Target, the transcriptional regulator MraZ from a Microthrixaceae bacterium: MDFWEYNEHNIDDKGRLVLPASFRSAFESGGLLTYHGRYLALFEYARWEAHLRTMRDSGNFSPQELRYLKSFVTEFTPDGQHRVTVPTRLRDRAGIDREVALIGMGDHVAVYARDVWKAFEEELDSGGDLADRLAEAL

Starting design, a 73-residue minibinder: DDEEIEGETPEERRRRNAKRLKSMLKILRFLAWMLQKAMKSGASSEEIKALIDQIISLVEYMVKFLERVRASL

This is the structural model for those sequences.
């Protein structure tokens, strides 16, 4: 499945994240929760294998760094209410508490702390400064 | 990718399609910002190429989406 949807959700008191309805069929038989520094990601198994291959072939990551990143990979299977447990270790490292933004990135779903996403939105609005761009287009 | 919803009215379909388009535009804007930042910061060619490929994939998806919307009119 290609993921191209934005959603806002909360992680509950037991560390569970409800999957948006549009993403549920992709993860019905399970998936992978991965760590990417400032965010977590949800991958289908084959998509994660392809992503690892791309990372390895890029030359941007040492073998030690790849092993480190792979150590955070956690399998999940959604429960009967379509919830995915997000382990405390991963939430702490990504700075995620309760409020999240789910961003479809094509081959995966990115999970950001909502305040981190809101900061990006504010920077998009100001850093792109519409008045400046319009003036430059003239 | 399920475009059909049983019992959906034409108005409900238009609202759903508008929400999907808004979502894709938000993602496109985010990817474009990431690309602009990567170019300004001197990111590697591989990182820049990956962002470009991501944007191309989203644009191709949006074209197919708009073609389906147009065909349903």
């Amino acid at each position: 499945m290609d993921f191209w949807e934005y959603n806002e959700h909360n992680i509950d008191d037991k560390g569970r994240l409800v999957l948006p309805a549009s993403f549920r069929s992709a993860f019905e038989s399970g998936g992978l929760l991965t760590y990417h520094g400032r965010y977590l990601a949800l991958f289908e198994y084959a998509r994660w294998e392809a992503h690892l291959r791309t990372m390895r072939d890029s030359g941007n990551f040492s073998p030690q760094e790849l092993r480190y990143l792979k150590s955070f990979v956690t399998e999940f299977t959604p429960d009967g209410q379509h919830r995915v447990t997000v382990p405390t270790r991963l939430r702490d490292r990504a700075g995620i508490d309760r409020e999240v933004a789910l961003i479809g990135m094509g081959d995966h779903v990115a999970v950001y702390a909502r305040d981190v996403w809101k900061a990006f939105e504010e920077e998009l609005d100001s850093g792109g400064d519409l008045a400046d761009r319009l003036a430059e287009a003239l | 990718d399920d475009e059909e919803i049983e019992g959906e009215t034409p108005e409900e379909r238009r609202r759903r399609n508008a929400k999907r388009l808004k979502s894709m535009l938000k993602i496109l804007r985010f990817l474009a910002w990431m690309l602009q930042k990567a170019m300004k910061s001197g990111a590697s060619s591989e990182e820049i190429k990956a962002l470009i490929d991501q944007i191309i994939s989203l644009v191709e998806y949006m074209v197919k989406f708009l073609e389906r919307v147009r065909a349903s009119l």

The site includes MraZ's W4, E5 and Y6 and a largely hydrophobic patch around M105, Y112, W117 and F120. The binder's first helix lays S23 and I27 against the former and F30 against the latter, while its second helix contributes Q54, L58 and Y61. All structures and binding outcomes here are computed predictions, not measurements. Each candidate alters the working design, the best binder so far.

## Candidate 1: R29Y, Q54Y

Does the binder gain or lose affinity with R29Y and Q54Y? It is predicted to gain, and both substitutions carry forward. Position 29 gives up a salt bridge to target D125 but adds F120 to its contact with L124. Position 54 trades a hydrogen bond to the target's M105 backbone for packing against M105 and H108. Aromatic rings plausibly suit these surfaces, though neither substitution is tested alone.

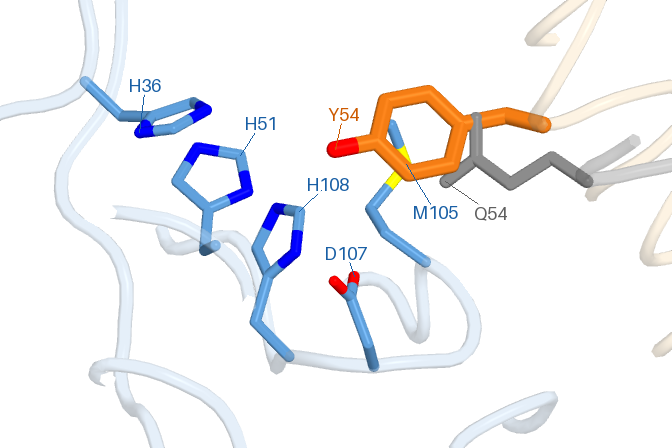
Q54Y near target M105 and H108, with the old side chain gray, the new one orange and target residues blue. Only one of the repeated predictions is pictured each time, with dashes for its possible hydrogen bonds; the description keeps to bonds found in a majority of the models.

## Candidate 2: M24Q, F30L

Are M24Q and F30L likely to strengthen binding? No, they are predicted to weaken it greatly. Binder F30 touches target I103, Y112, W117 and F120, whereas leucine reaches only the last two. Glutamine at 24 only grazes target W4, where methionine rested, and the binder shifts. Either loss of nonpolar contact could be responsible.

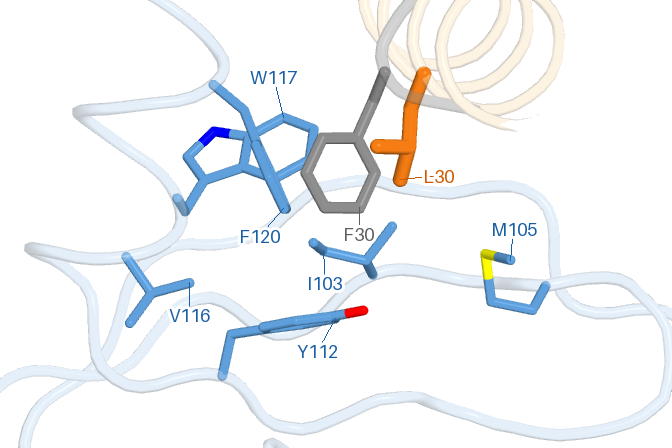
F30L among target I103, Y112, W117 and F120.

## Candidate 3: S45A, Y54Q

Is the S45A, Y54Q variant the better binder? No, it is predicted to be much worse. Position 45 makes no lasting target contact either way. Glutamine at 54 recovers its backbone hydrogen bond but gives up the ring's packing against target M105 and H108, which seems to matter in this pose.

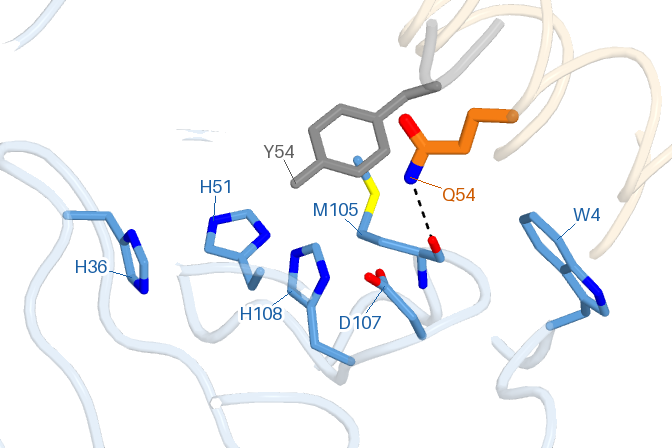
Y54Q beside target M105, D107 and H108.

## Candidate 4: F30Y, Y54M

If built, would the F30Y, Y54M variant beat the working design? Probably not; it is expected to fall far short. It cannot be placed reliably on the target, so no new contacts explain the result. A hydroxyl may fit poorly in binder F30's hydrophobic surroundings, and methionine removes the ring at 54.

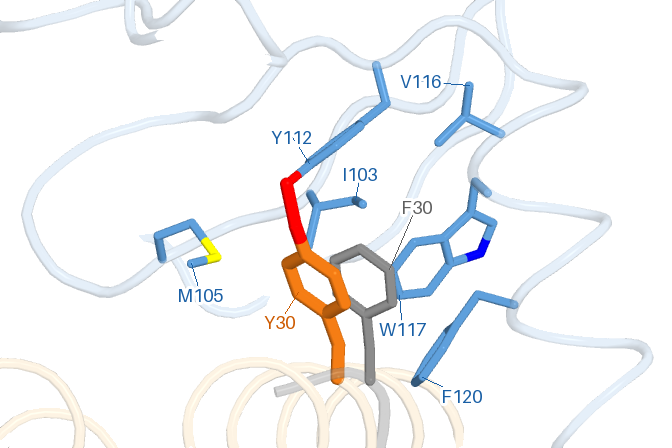
F30Y with target I103, Y112, W117 and F120.

## Candidate 5: F30I, L58V

Where does the F30I, L58V variant land relative to the working design? Far below it in predicted binding, with no dependable placement. Both side chains shrink and become beta-branched, which might loosen position 30's fit among the target's aromatics and cost position 58 its reach to target W4.

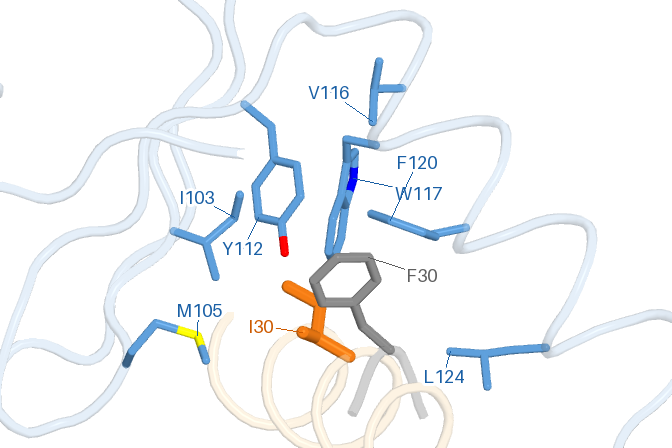
F30I with target Y112, W117 and F120.

## Candidate 6: S23Y, L31I

Do S23Y and L31I raise or lower affinity? They raise predicted affinity, and both join the working design. Serine at 23 touched only target Y6. In a shifted pose, tyrosine lies against target W4, E5, Y6 and G104 and hydrogen-bonds to the backbones of E5 and G104. Position 31 touches target M105 as before, so the tyrosine, a broad ring with a polar tip, is the likelier contributor.

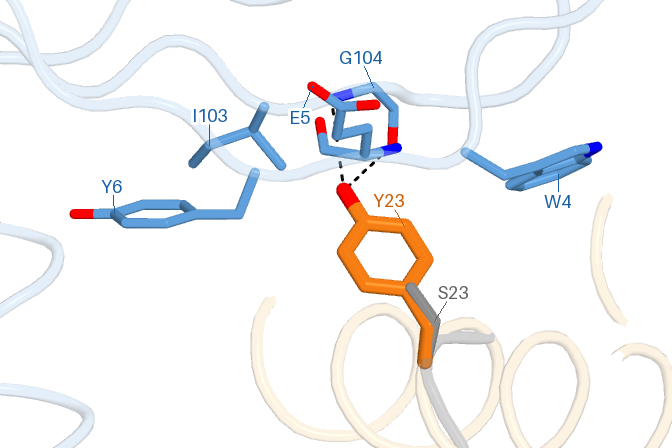
S23Y near target W4, E5, Y6 and G104, with the old binder laid onto the new pose.

## Candidate 7: Y23S, M24R

Should Y23S and M24R tighten binding? No, modelled binding is much weaker. Serine replaces the tyrosine's network with a hydrogen bond to the target's Y6 backbone, and the binder moves. Arginine at 24 keeps contact with target W4 and adds a salt bridge to E5, apparently too little compensation.

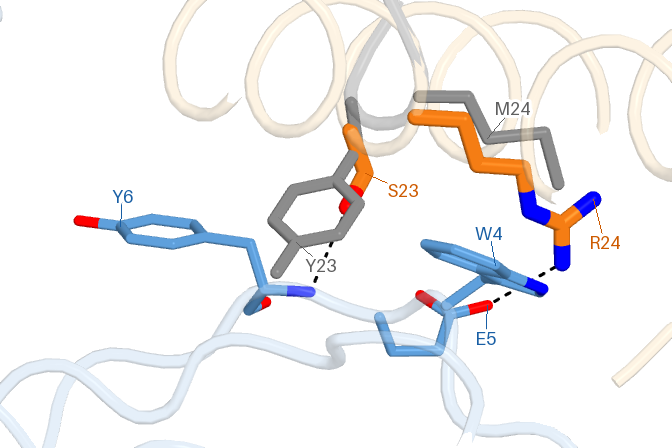
Y23S and M24R by target W4, E5 and Y6, with the old binder overlaid on the new pose.

## Candidate 8: Y29S, M34Q

Do Y29S and M34Q make a better binder? No, the prediction is far worse. Binder Y29 now spans target F120, L130 and L134, and serine keeps only F120. Position 34 exchanges packing against target V116 for a hydrogen bond to Y112, and the pose changes. Both substitutions remove hydrophobic surface, a plausible cause.

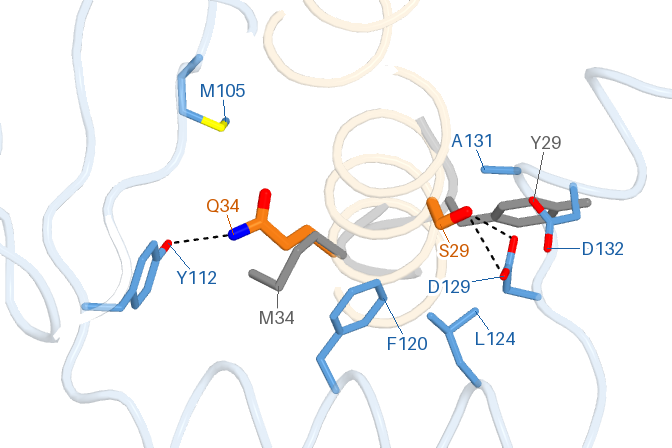
Y29S and M34Q near target Y112 and F120, with the old binder overlaid on the new pose.

## Candidate 9: D1S, Y54Q

Would a binder built with D1S and Y54Q outdo the working design? Most likely, by prediction, and both carry forward. Tyrosine at 54 touched target M105 and H108 and bonded to the M105 backbone. Glutamine rests against target Y39 and M105 and hydrogen-bonds to H108 and Y112, while serine at 1 merely brushes target D2. Y54Q also appears in the unsuccessful candidate 3; the pose has since shifted, perhaps bringing new partners within the amide's reach.

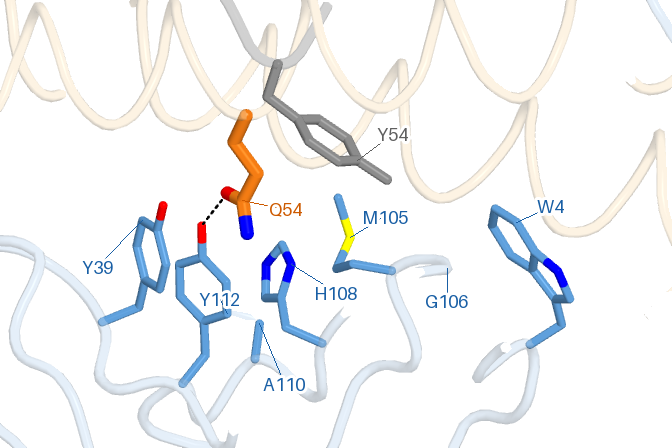
Y54Q among target Y39, M105, H108 and Y112.

## Candidate 10: Y23S, Y29S

Where do Y23S and Y29S place the binder? Far below the working design in predicted binding. Position 23 loses its hydrogen bonds to target E5 and G104, bonding to the W4 backbone instead, and position 29 loses target L130 and L134. The binder shifts, and serine looks too small to replace either ring.

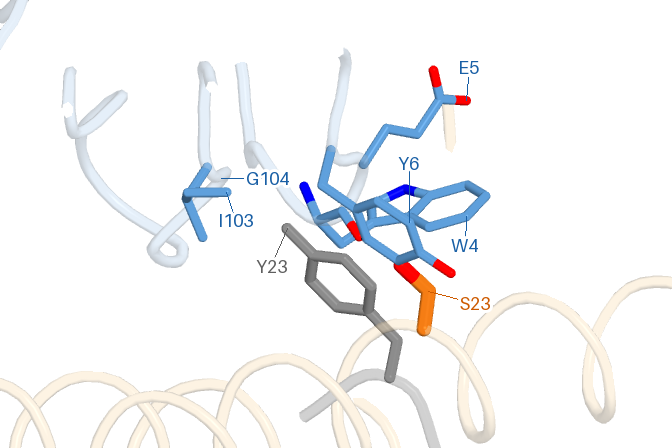
Y23S beside target W4, E5, Y6 and G104.

## Candidate 11: R20E, A50V

Is affinity gained or lost with R20E and A50V? Predicted affinity drops sharply. Binder R20 lies against target W4, whereas glutamate finds no stable contact. Position 50 touches target H36 either way. Arginine generally suits a tryptophan ring better than a carboxylate does, making R20E the likelier cause.

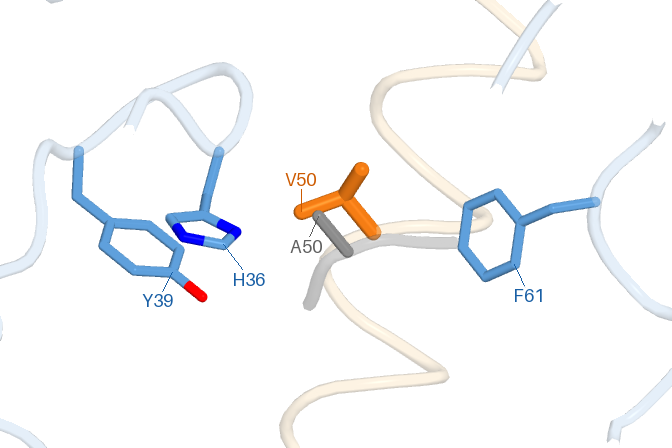
A50V near target H36, Y39 and F61.

## Candidate 12: Y23S, M24R

Are Y23S and M24R likely to strengthen binding with glutamine now at 54? No, a large loss is again predicted. Arginine adds a salt bridge to target E5 and a hydrogen bond to the W4 backbone, but the tyrosine's network disappears and the pose moves. The added polar contacts seem unable to replace it.

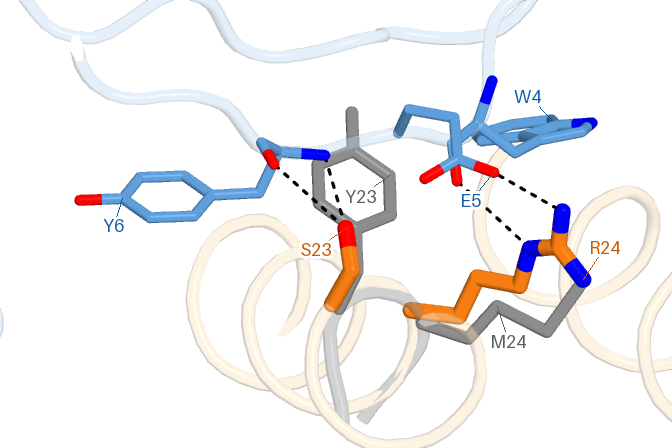
Y23S and M24R against target W4, E5 and Y6, with the old binder superimposed on the new pose.

## Candidate 13: Y23S, M34Q

Is the Y23S, M34Q variant the stronger binder? No, it is predicted to be far weaker. In an altered pose, serine at 23 holds only the target's Y6 backbone. Methionine at 34 sat against target R38, Y112 and V116, while glutamine just skims M105 and Y112. Both losses may contribute.

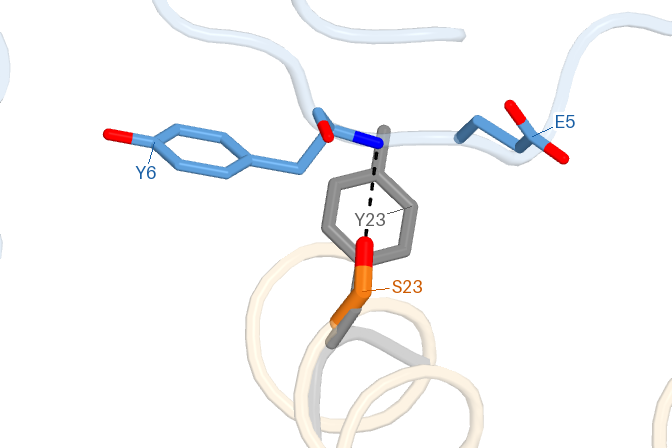
Y23S near target E5 and Y6, with the old binder superimposed on the new pose.

## Candidate 14: K49H, A50V

If made, would the K49H, A50V variant beat the working design? Probably not; they are predicted to be about even, so neither substitution is kept. Histidine retains lysine's contacts with target N60 and F61 but loses the salt bridge to E65. Valine extends from target H36 to Y39 and F61. The effects may cancel, or both may be small.

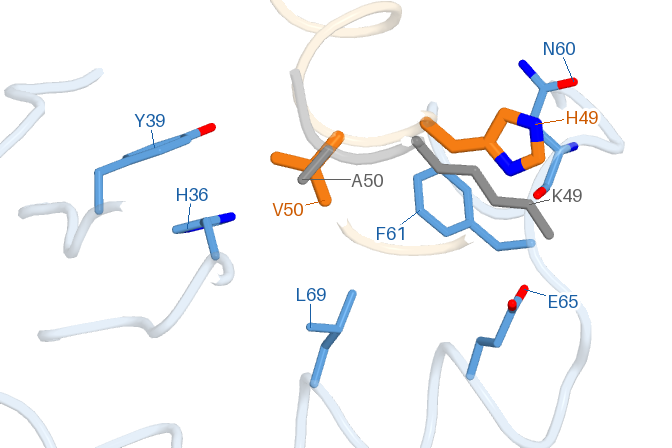
K49H and A50V among target H36, N60, F61 and E65.

## Candidate 15: K49R, Q54V

Where does the K49R, Q54V variant stand against the working design? Below it in predicted binding. Arginine preserves most of lysine's contacts, including the salt bridge to target E65. Valine at 54 cannot make glutamine's hydrogen bonds to target H108 and Y112 and scarcely reaches Y39 and M105, the more plausible source of the decline.

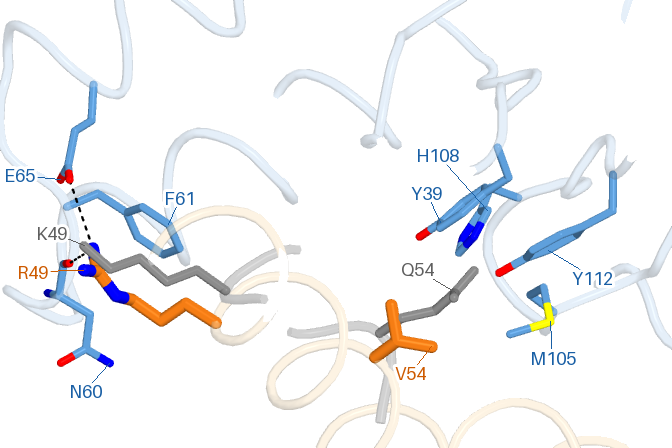
K49R and Q54V with target E65, M105, H108 and Y112.

## Candidate 16: A38G, Y61H

Does the A38G, Y61H variant gain or lose affinity? Neither; predicted affinity is about the same, and the working design stays. Position 38 hardly meets target R38 either way. Histidine at 61 loses tyrosine's contacts with target D107 but keeps W4 and G106, suggesting that a smaller ring suffices.

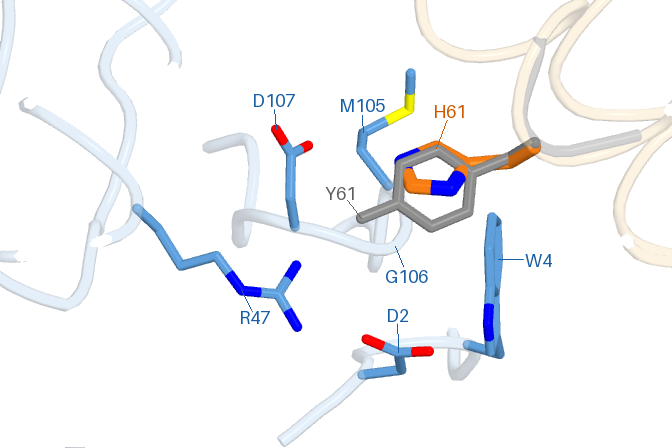
Y61H beside target W4, G106 and D107.

## What the predictions favor

The best design is candidate 9, predicted to bind far better than the start. It carries D1S, S23Y, R29Y and L31I, with glutamine restored at 54.

Its sequence: SDEEIEGETPEERRRRNAKRLKYMLKILYFIAWMLQKAMKSGASSEEIKALIDQIISLVEYMVKFLERVRASL

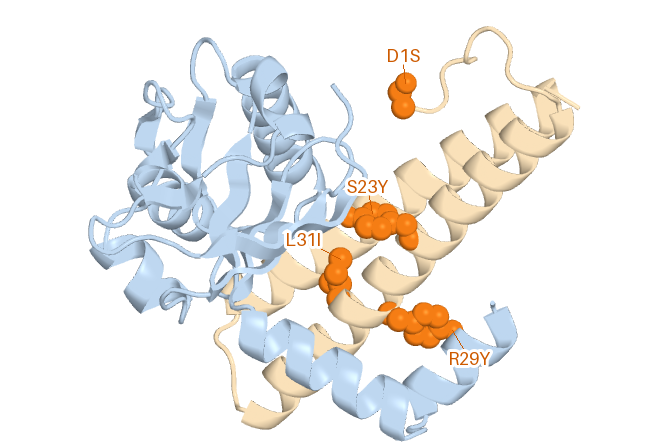
The final complex, with the target pale blue, the binder pale orange and side chains that differ from the start as orange spheres.

The predictions favor an aromatic face on the binder's first helix, although paired substitutions make each position's role an inference. Binder Y23 covers target W4, E5 and Y6 while bonding to the target's backbone. Binder Y29 reaches target F120, L130 and L134, and binder F30 sits among target I103, Y112, V116, W117 and F120. In support, binder R20 and M24 lie against target W4, and binder M34 supplies a long nonpolar side chain beside target V116.

On the second helix, the final pose favors glutamine at 54, hydrogen-bonded to target H108 and Y112. Tyrosine looks preferable in the earlier pose, so this position deserves retesting whenever the binder moves. Binder positions 38, 49, 50 and 61 appear more tolerant.

The predictions argue against serine at 23 or 29, leucine, isoleucine or tyrosine at 30, glutamine at 34, glutamate at 20 and valine at 54. Above all, they favor keeping the rings at 23, 29 and 30, since every candidate that replaces one is predicted to bind far worse, even when it gains hydrogen bonds or a salt bridge.